# Editing a nanobody against a cystatin domain of rat kininogen-1

The target is a kininogen-type cystatin domain of rat kininogen-1: CNDESLFQAVDTALKKYNAGLKSGNQFVLYQVTEGTKKDGSKTFYSFKYQIKEGNCSVQSGFAWQDCDFKDAEEAATGECTATLEKRRNNKFSIATQICNITPGK

The starting binder is a nanobody (VHH): EVQLVESGGGLVQAGGSLRLSCAASGFAFAFSNVGWYRQAPGKQRVVVASIVDYDKTDYPDSVKGRFTISRDNAKNTVYLQMNSLKPEDTAVYYCAKLFSDDYEPSHWGQGTQVTVSS

The site on the target includes a helix carrying E4, F7, Q8, V10 and D11, a strand carrying L29 and V32, and the stretch from A63 through W64 and Q65 to D66. The nanobody's binding loops divide this surface: CDR1 faces the hydrophobic residues, CDR2 meets the helix, and CDR3 lies beside Q65 and D66. Residues are numbered sequentially along each chain, without an antibody numbering scheme.

All structures and binding effects here are computed predictions, not experimental results. Each round edits the running best, initially the starting design, and is compared with it.

## CDR3 beside D66 and CDR1 on the hydrophobic patch

Round 1 makes F99Y in CDR3, and the design ranks about the same. Both rings rest against target D66, and the added hydroxyl finds no hydrogen bond with the target. Elsewhere, binder Y54 gains packing against target D11 and binder N73 against target F7, without a clear predicted benefit. The starting design remains the running best.

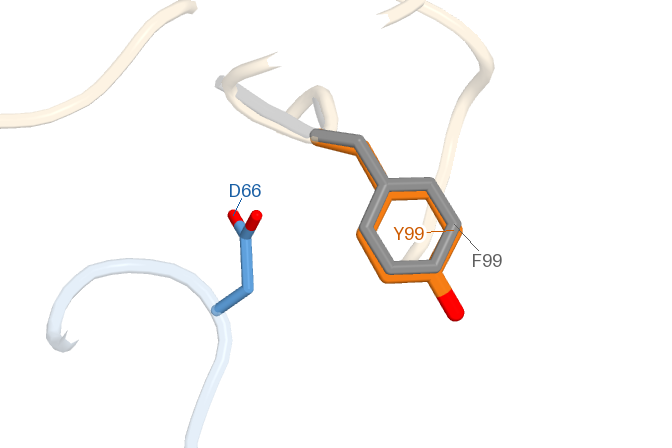
F99Y is shown beside target D66, with the old side chain in gray, the new one in orange and the target in blue. The close-ups each come from a single predicted structure, whose polar contacts are dashed; the description keeps to bonds found in a majority of the models.

In round 2, F31V in CDR1 is predicted to destabilize the complex severely. The phenylalanine contacts target F7, V10, L29 and W64, bringing separate parts of the site together around one ring. With valine, the binder has no reliable modelled position. Valine is also hydrophobic, but probably too short to span this patch, and F31 stays.

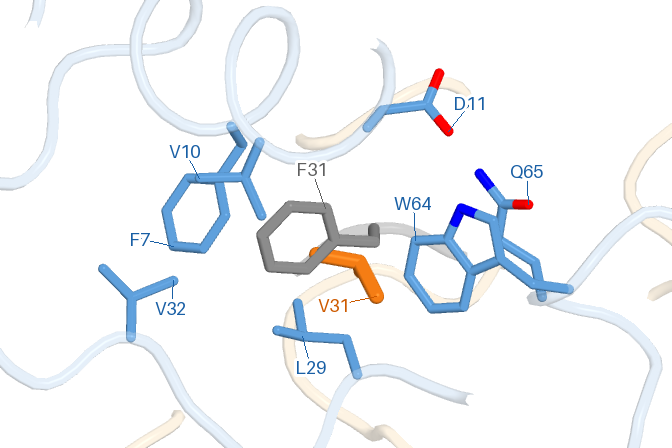
F31V is shown among target F7, V10, L29, V32 and W64.

Round 3 tries S100N in CDR3, which ranks higher. Serine hydrogen-bonds to target D66 through both its side chain and its backbone. Asparagine keeps the backbone bond, trades the other for a bond to target Q65, and packs against A63 and Q65. Binder Y54 also gains packing against target D11. The longer side chain seems to reach surface that serine leaves uncovered, and N100 enters the running best.

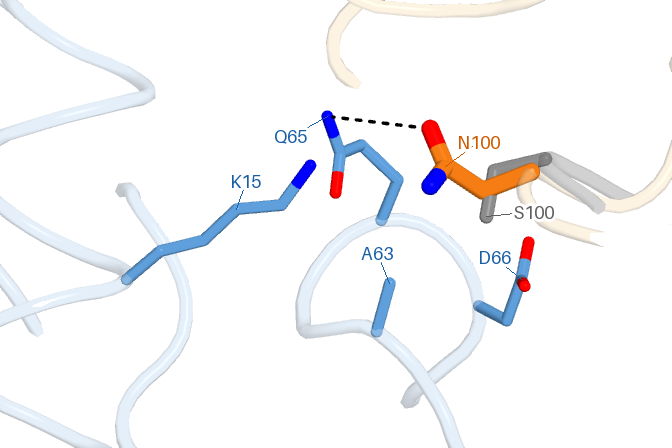
S100N is shown with target K15, A63, Q65 and D66.

## CDR2 near E4 and CDR3 over A63 and Q65

D55F, the CDR2 edit of round 4, is expected to hurt badly. Binder D55 sits near target E4, so removing its negative charge might be expected to relieve repulsion. Yet the edited binder cannot be placed with confidence, and the contacts do not explain why. A bulky hydrophobic ring may suit this polar spot poorly, or the loop's shape may depend on aspartate. D55 is retained.

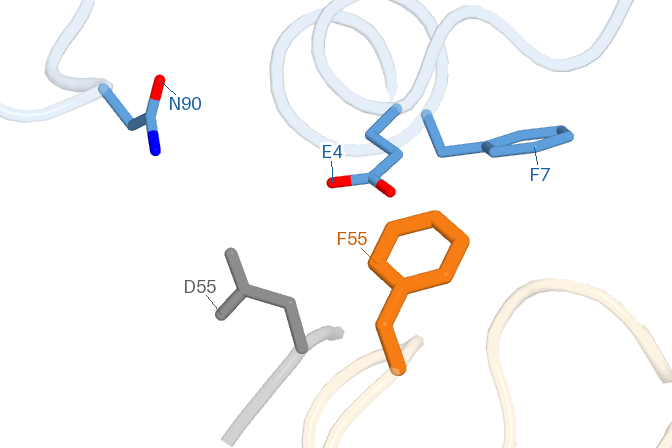
D55F is shown near target E4, F7 and N90.

Round 5 introduces N100W in CDR3 and is predicted to stabilize the complex. Tryptophan gives up the hydrogen bond to target Q65, while keeping the packing against A63 and Q65 and the backbone bond to D66. Its broad, flat ring plausibly covers that surface well enough to outweigh the lost bond. The running best now carries W100.

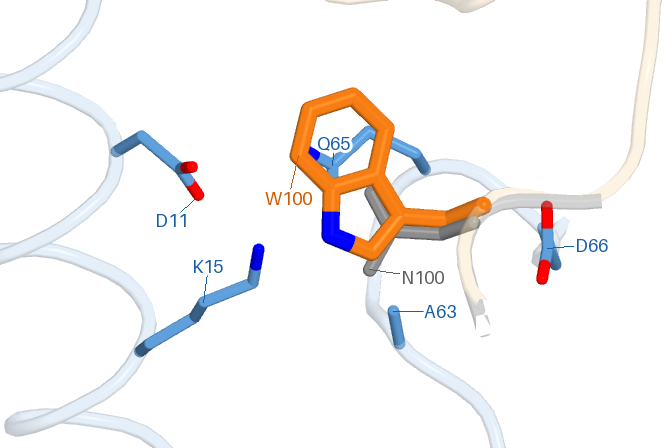
N100W is shown with target D11, K15, A63, Q65 and D66.

## CDR2 and CDR1 along the helix

With Y54N in CDR2, round 6 ranks far lower. The tyrosine lies along target F7, Q8 and D11 and hydrogen-bonds to D11, whereas the asparagine variant yields no dependable model of the complex. Asparagine can form hydrogen bonds too, but it likely lacks the reach and surface area to replace the ring. The edit is dropped.

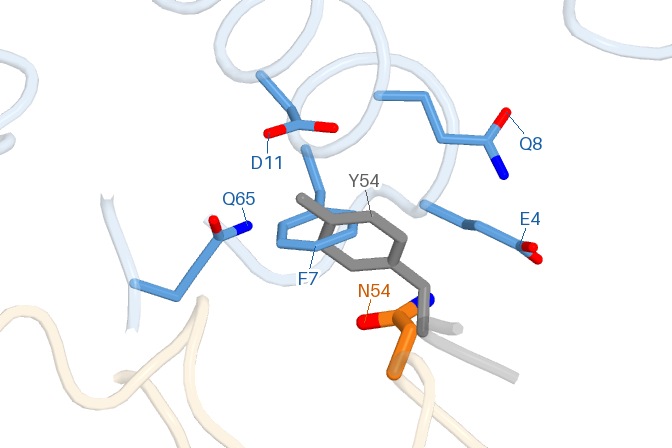
Y54N is shown against target E4, F7, Q8, D11 and Q65.

Round 7 puts A30W into CDR1, an edit predicted to destabilize the complex greatly. Alanine's methyl group touches target F7, and with tryptophan in its place the binder's position becomes uncertain. A reasonable inference is that there is little spare room here, so a large ring would disturb the fit of neighboring binder F31. Alanine stays.

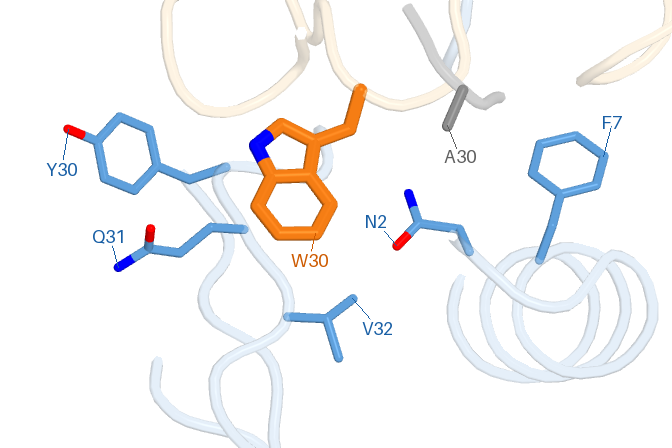
A30W is shown with target N2, F7, Y30, Q31 and V32.

## The CDR3 surface at position 100

In round 8, W100L ranks far lower. Tryptophan covers target A63 and Q65 and bonds to D66 through its backbone, but leucine gives no trustworthy arrangement to compare. Hydrophobicity alone seems insufficient, particularly since the similarly sized, polar asparagine is accommodated. A flat group such as an amide or indole may fit better than a branched hydrocarbon, though the contacts do not account for so large a drop. W100 is kept.

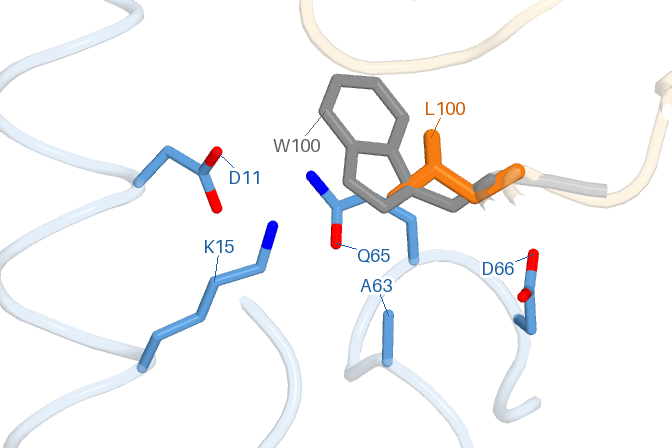
W100L is shown beside target D11, K15, A63, Q65 and D66.

Round 9 tests W100T, which is expected to hurt. Threonine packs against target A63, Q65 and D66, keeps the backbone bond and adds a side-chain hydrogen bond to D66. Elsewhere, binder A28 gains contact with target L29 and binder D55 with target E4, while binder Y54 loses its packing against target D11. A longer list of contacts need not mean a better design: the small side chain probably cannot replace the area that tryptophan covers. The running best is unchanged.

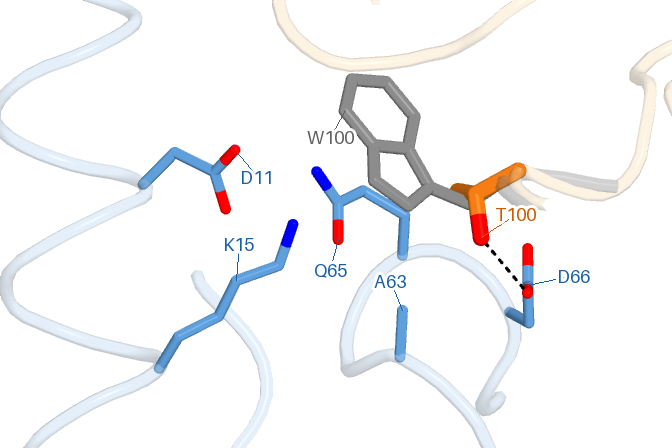
W100T is shown beside target D11, K15, A63, Q65 and D66.

## Aromatic side chains facing D11 and D66

Y54K, in CDR2, is predicted in round 10 to destabilize the complex sharply. Lysine could in principle pair with the negative charge of target D11, but no convincing bound arrangement emerges. Opposite charge on a flexible chain appears to be a poor substitute for tyrosine's packing along F7, Q8 and D11 and its hydrogen bond. Y54 stays.

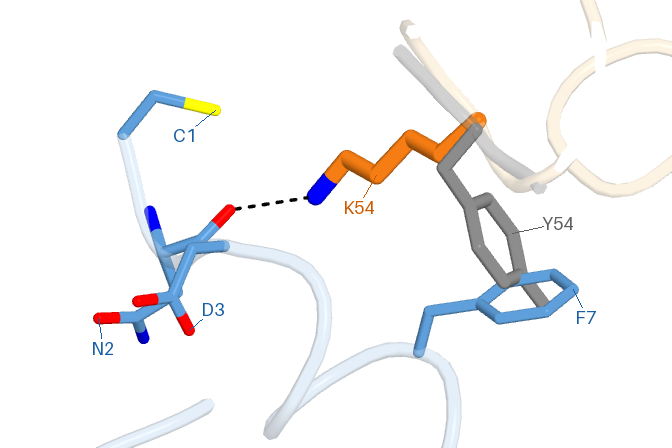
Y54K is shown with target C1, N2, D3 and F7, with the old binder laid onto the new pose.

Round 11 makes F99N in CDR3 and leaves the ranking essentially level. Phenylalanine rests on target D66, while asparagine only grazes it. Binder N73 gains packing against target F7 as binder Y54 loses it, and hydrogen bonds appear from the backbone of binder A74 to target N2 and from binder D101 to the backbone of target A63. Either the ring at 99 contributes little or these shifts compensate for its loss. The running best keeps F99.

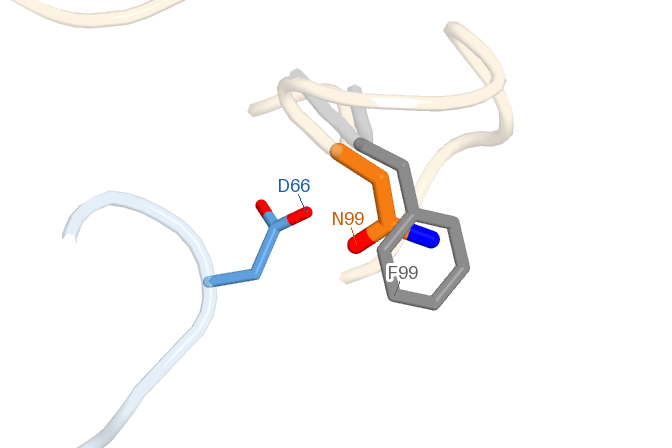
F99N is shown next to target D66.

Round 12 brings Y54T to CDR2, and it is expected to hurt severely. Tyrosine's contacts with target F7, Q8 and D11 give way to a complex too uncertain to interpret. Threonine retains a hydroxyl but holds it much closer to the backbone. Together with the asparagine and lysine results, this suggests that polarity is not enough, and that the ring both covers the helix and positions the hydroxyl. The edit is set aside.

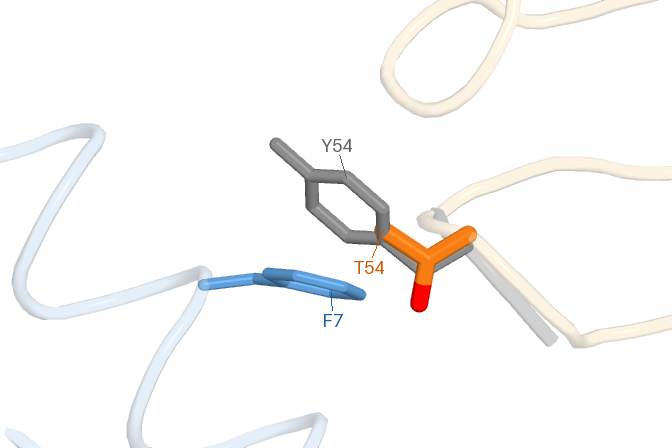
Y54T is shown near target F7, with the old binder laid onto the new pose.

## CDR1 against L29 and W64

The CDR1 edit F31Q ranks far lower in round 13. In the running best, F31 nestles among target F7, V10, L29 and W64, and its backbone hydrogen-bonds to Q65. Glutamine leaves the binder without a credible placement. It reaches farther than valine but would bring a polar amide into a hydrophobic patch, so this position seems to need both bulk and nonpolar character. F31 remains.

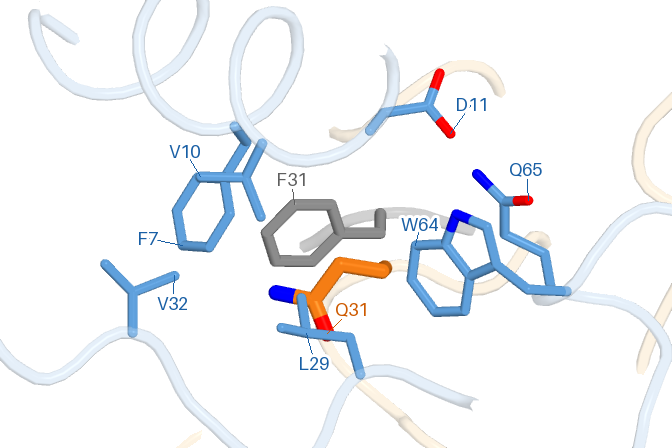
F31Q is shown among target F7, V10, L29, V32, W64 and Q65.

Round 14 makes A28L in CDR1, which is predicted to stabilize the complex. Alanine touches only target W64, while leucine also reaches L29, plausibly extending the hydrophobic contact beside binder F31. New hydrogen bonds may contribute as well: binder Y54 bonds to target Q65, and binder D101 bonds to the backbone of target A63 and, through its own backbone, to D66. L28 is carried forward.

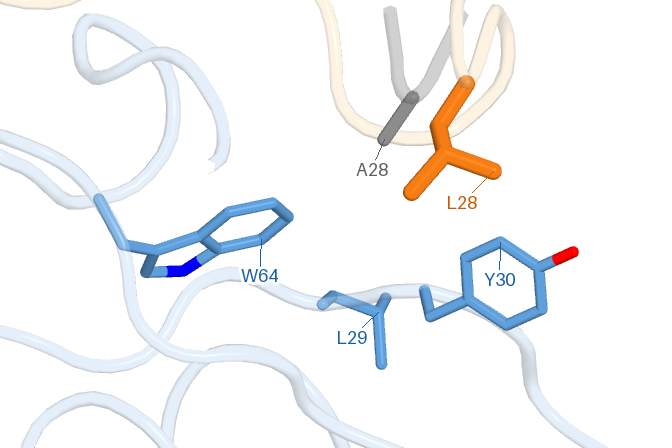
A28L is shown with target L29, Y30 and W64.

## The whole interface

The overall best design carries A28L+S100W and ranks far higher than the start, with a confidently predicted interface.

Its sequence is: EVQLVESGGGLVQAGGSLRLSCAASGFLFAFSNVGWYRQAPGKQRVVVASIVDYDKTDYPDSVKGRFTISRDNAKNTVYLQMNSLKPEDTAVYYCAKLFWDDYEPSHWGQGTQVTVSS

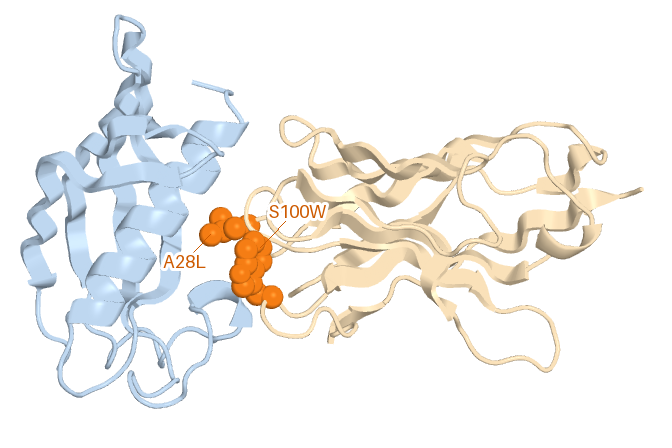
The final complex is shown with the target in pale blue, the binder in pale orange and the side chains changed by A28L+S100W as orange spheres.

The predictions favor an interface built on binder positions 31 and 54. Position 31 suits a large nonpolar ring that spans target F7, V10, L29 and W64. Position 54 suits tyrosine, which lies along the helix and hydrogen-bonds to target D11. Around these, the models prefer leucine at 28, reaching target L29 and W64, and tryptophan at 100, covering target A63 and Q65 while its backbone bonds to D66. Binder position 99 is more permissive, accepting tyrosine or asparagine with little predicted change.

The predictions argue against smaller or polar replacements for binder F31, removing the ring at 54, placing a bulky side chain at 30, and exchanging W100 for leucine or threonine. They also caution against judging by charge alone, since neither lysine at 54 near target D11 nor phenylalanine at 55 near target E4 is favored. What they favor is keeping binder F31 and Y54 intact and extending the packing from positions 28 and 100.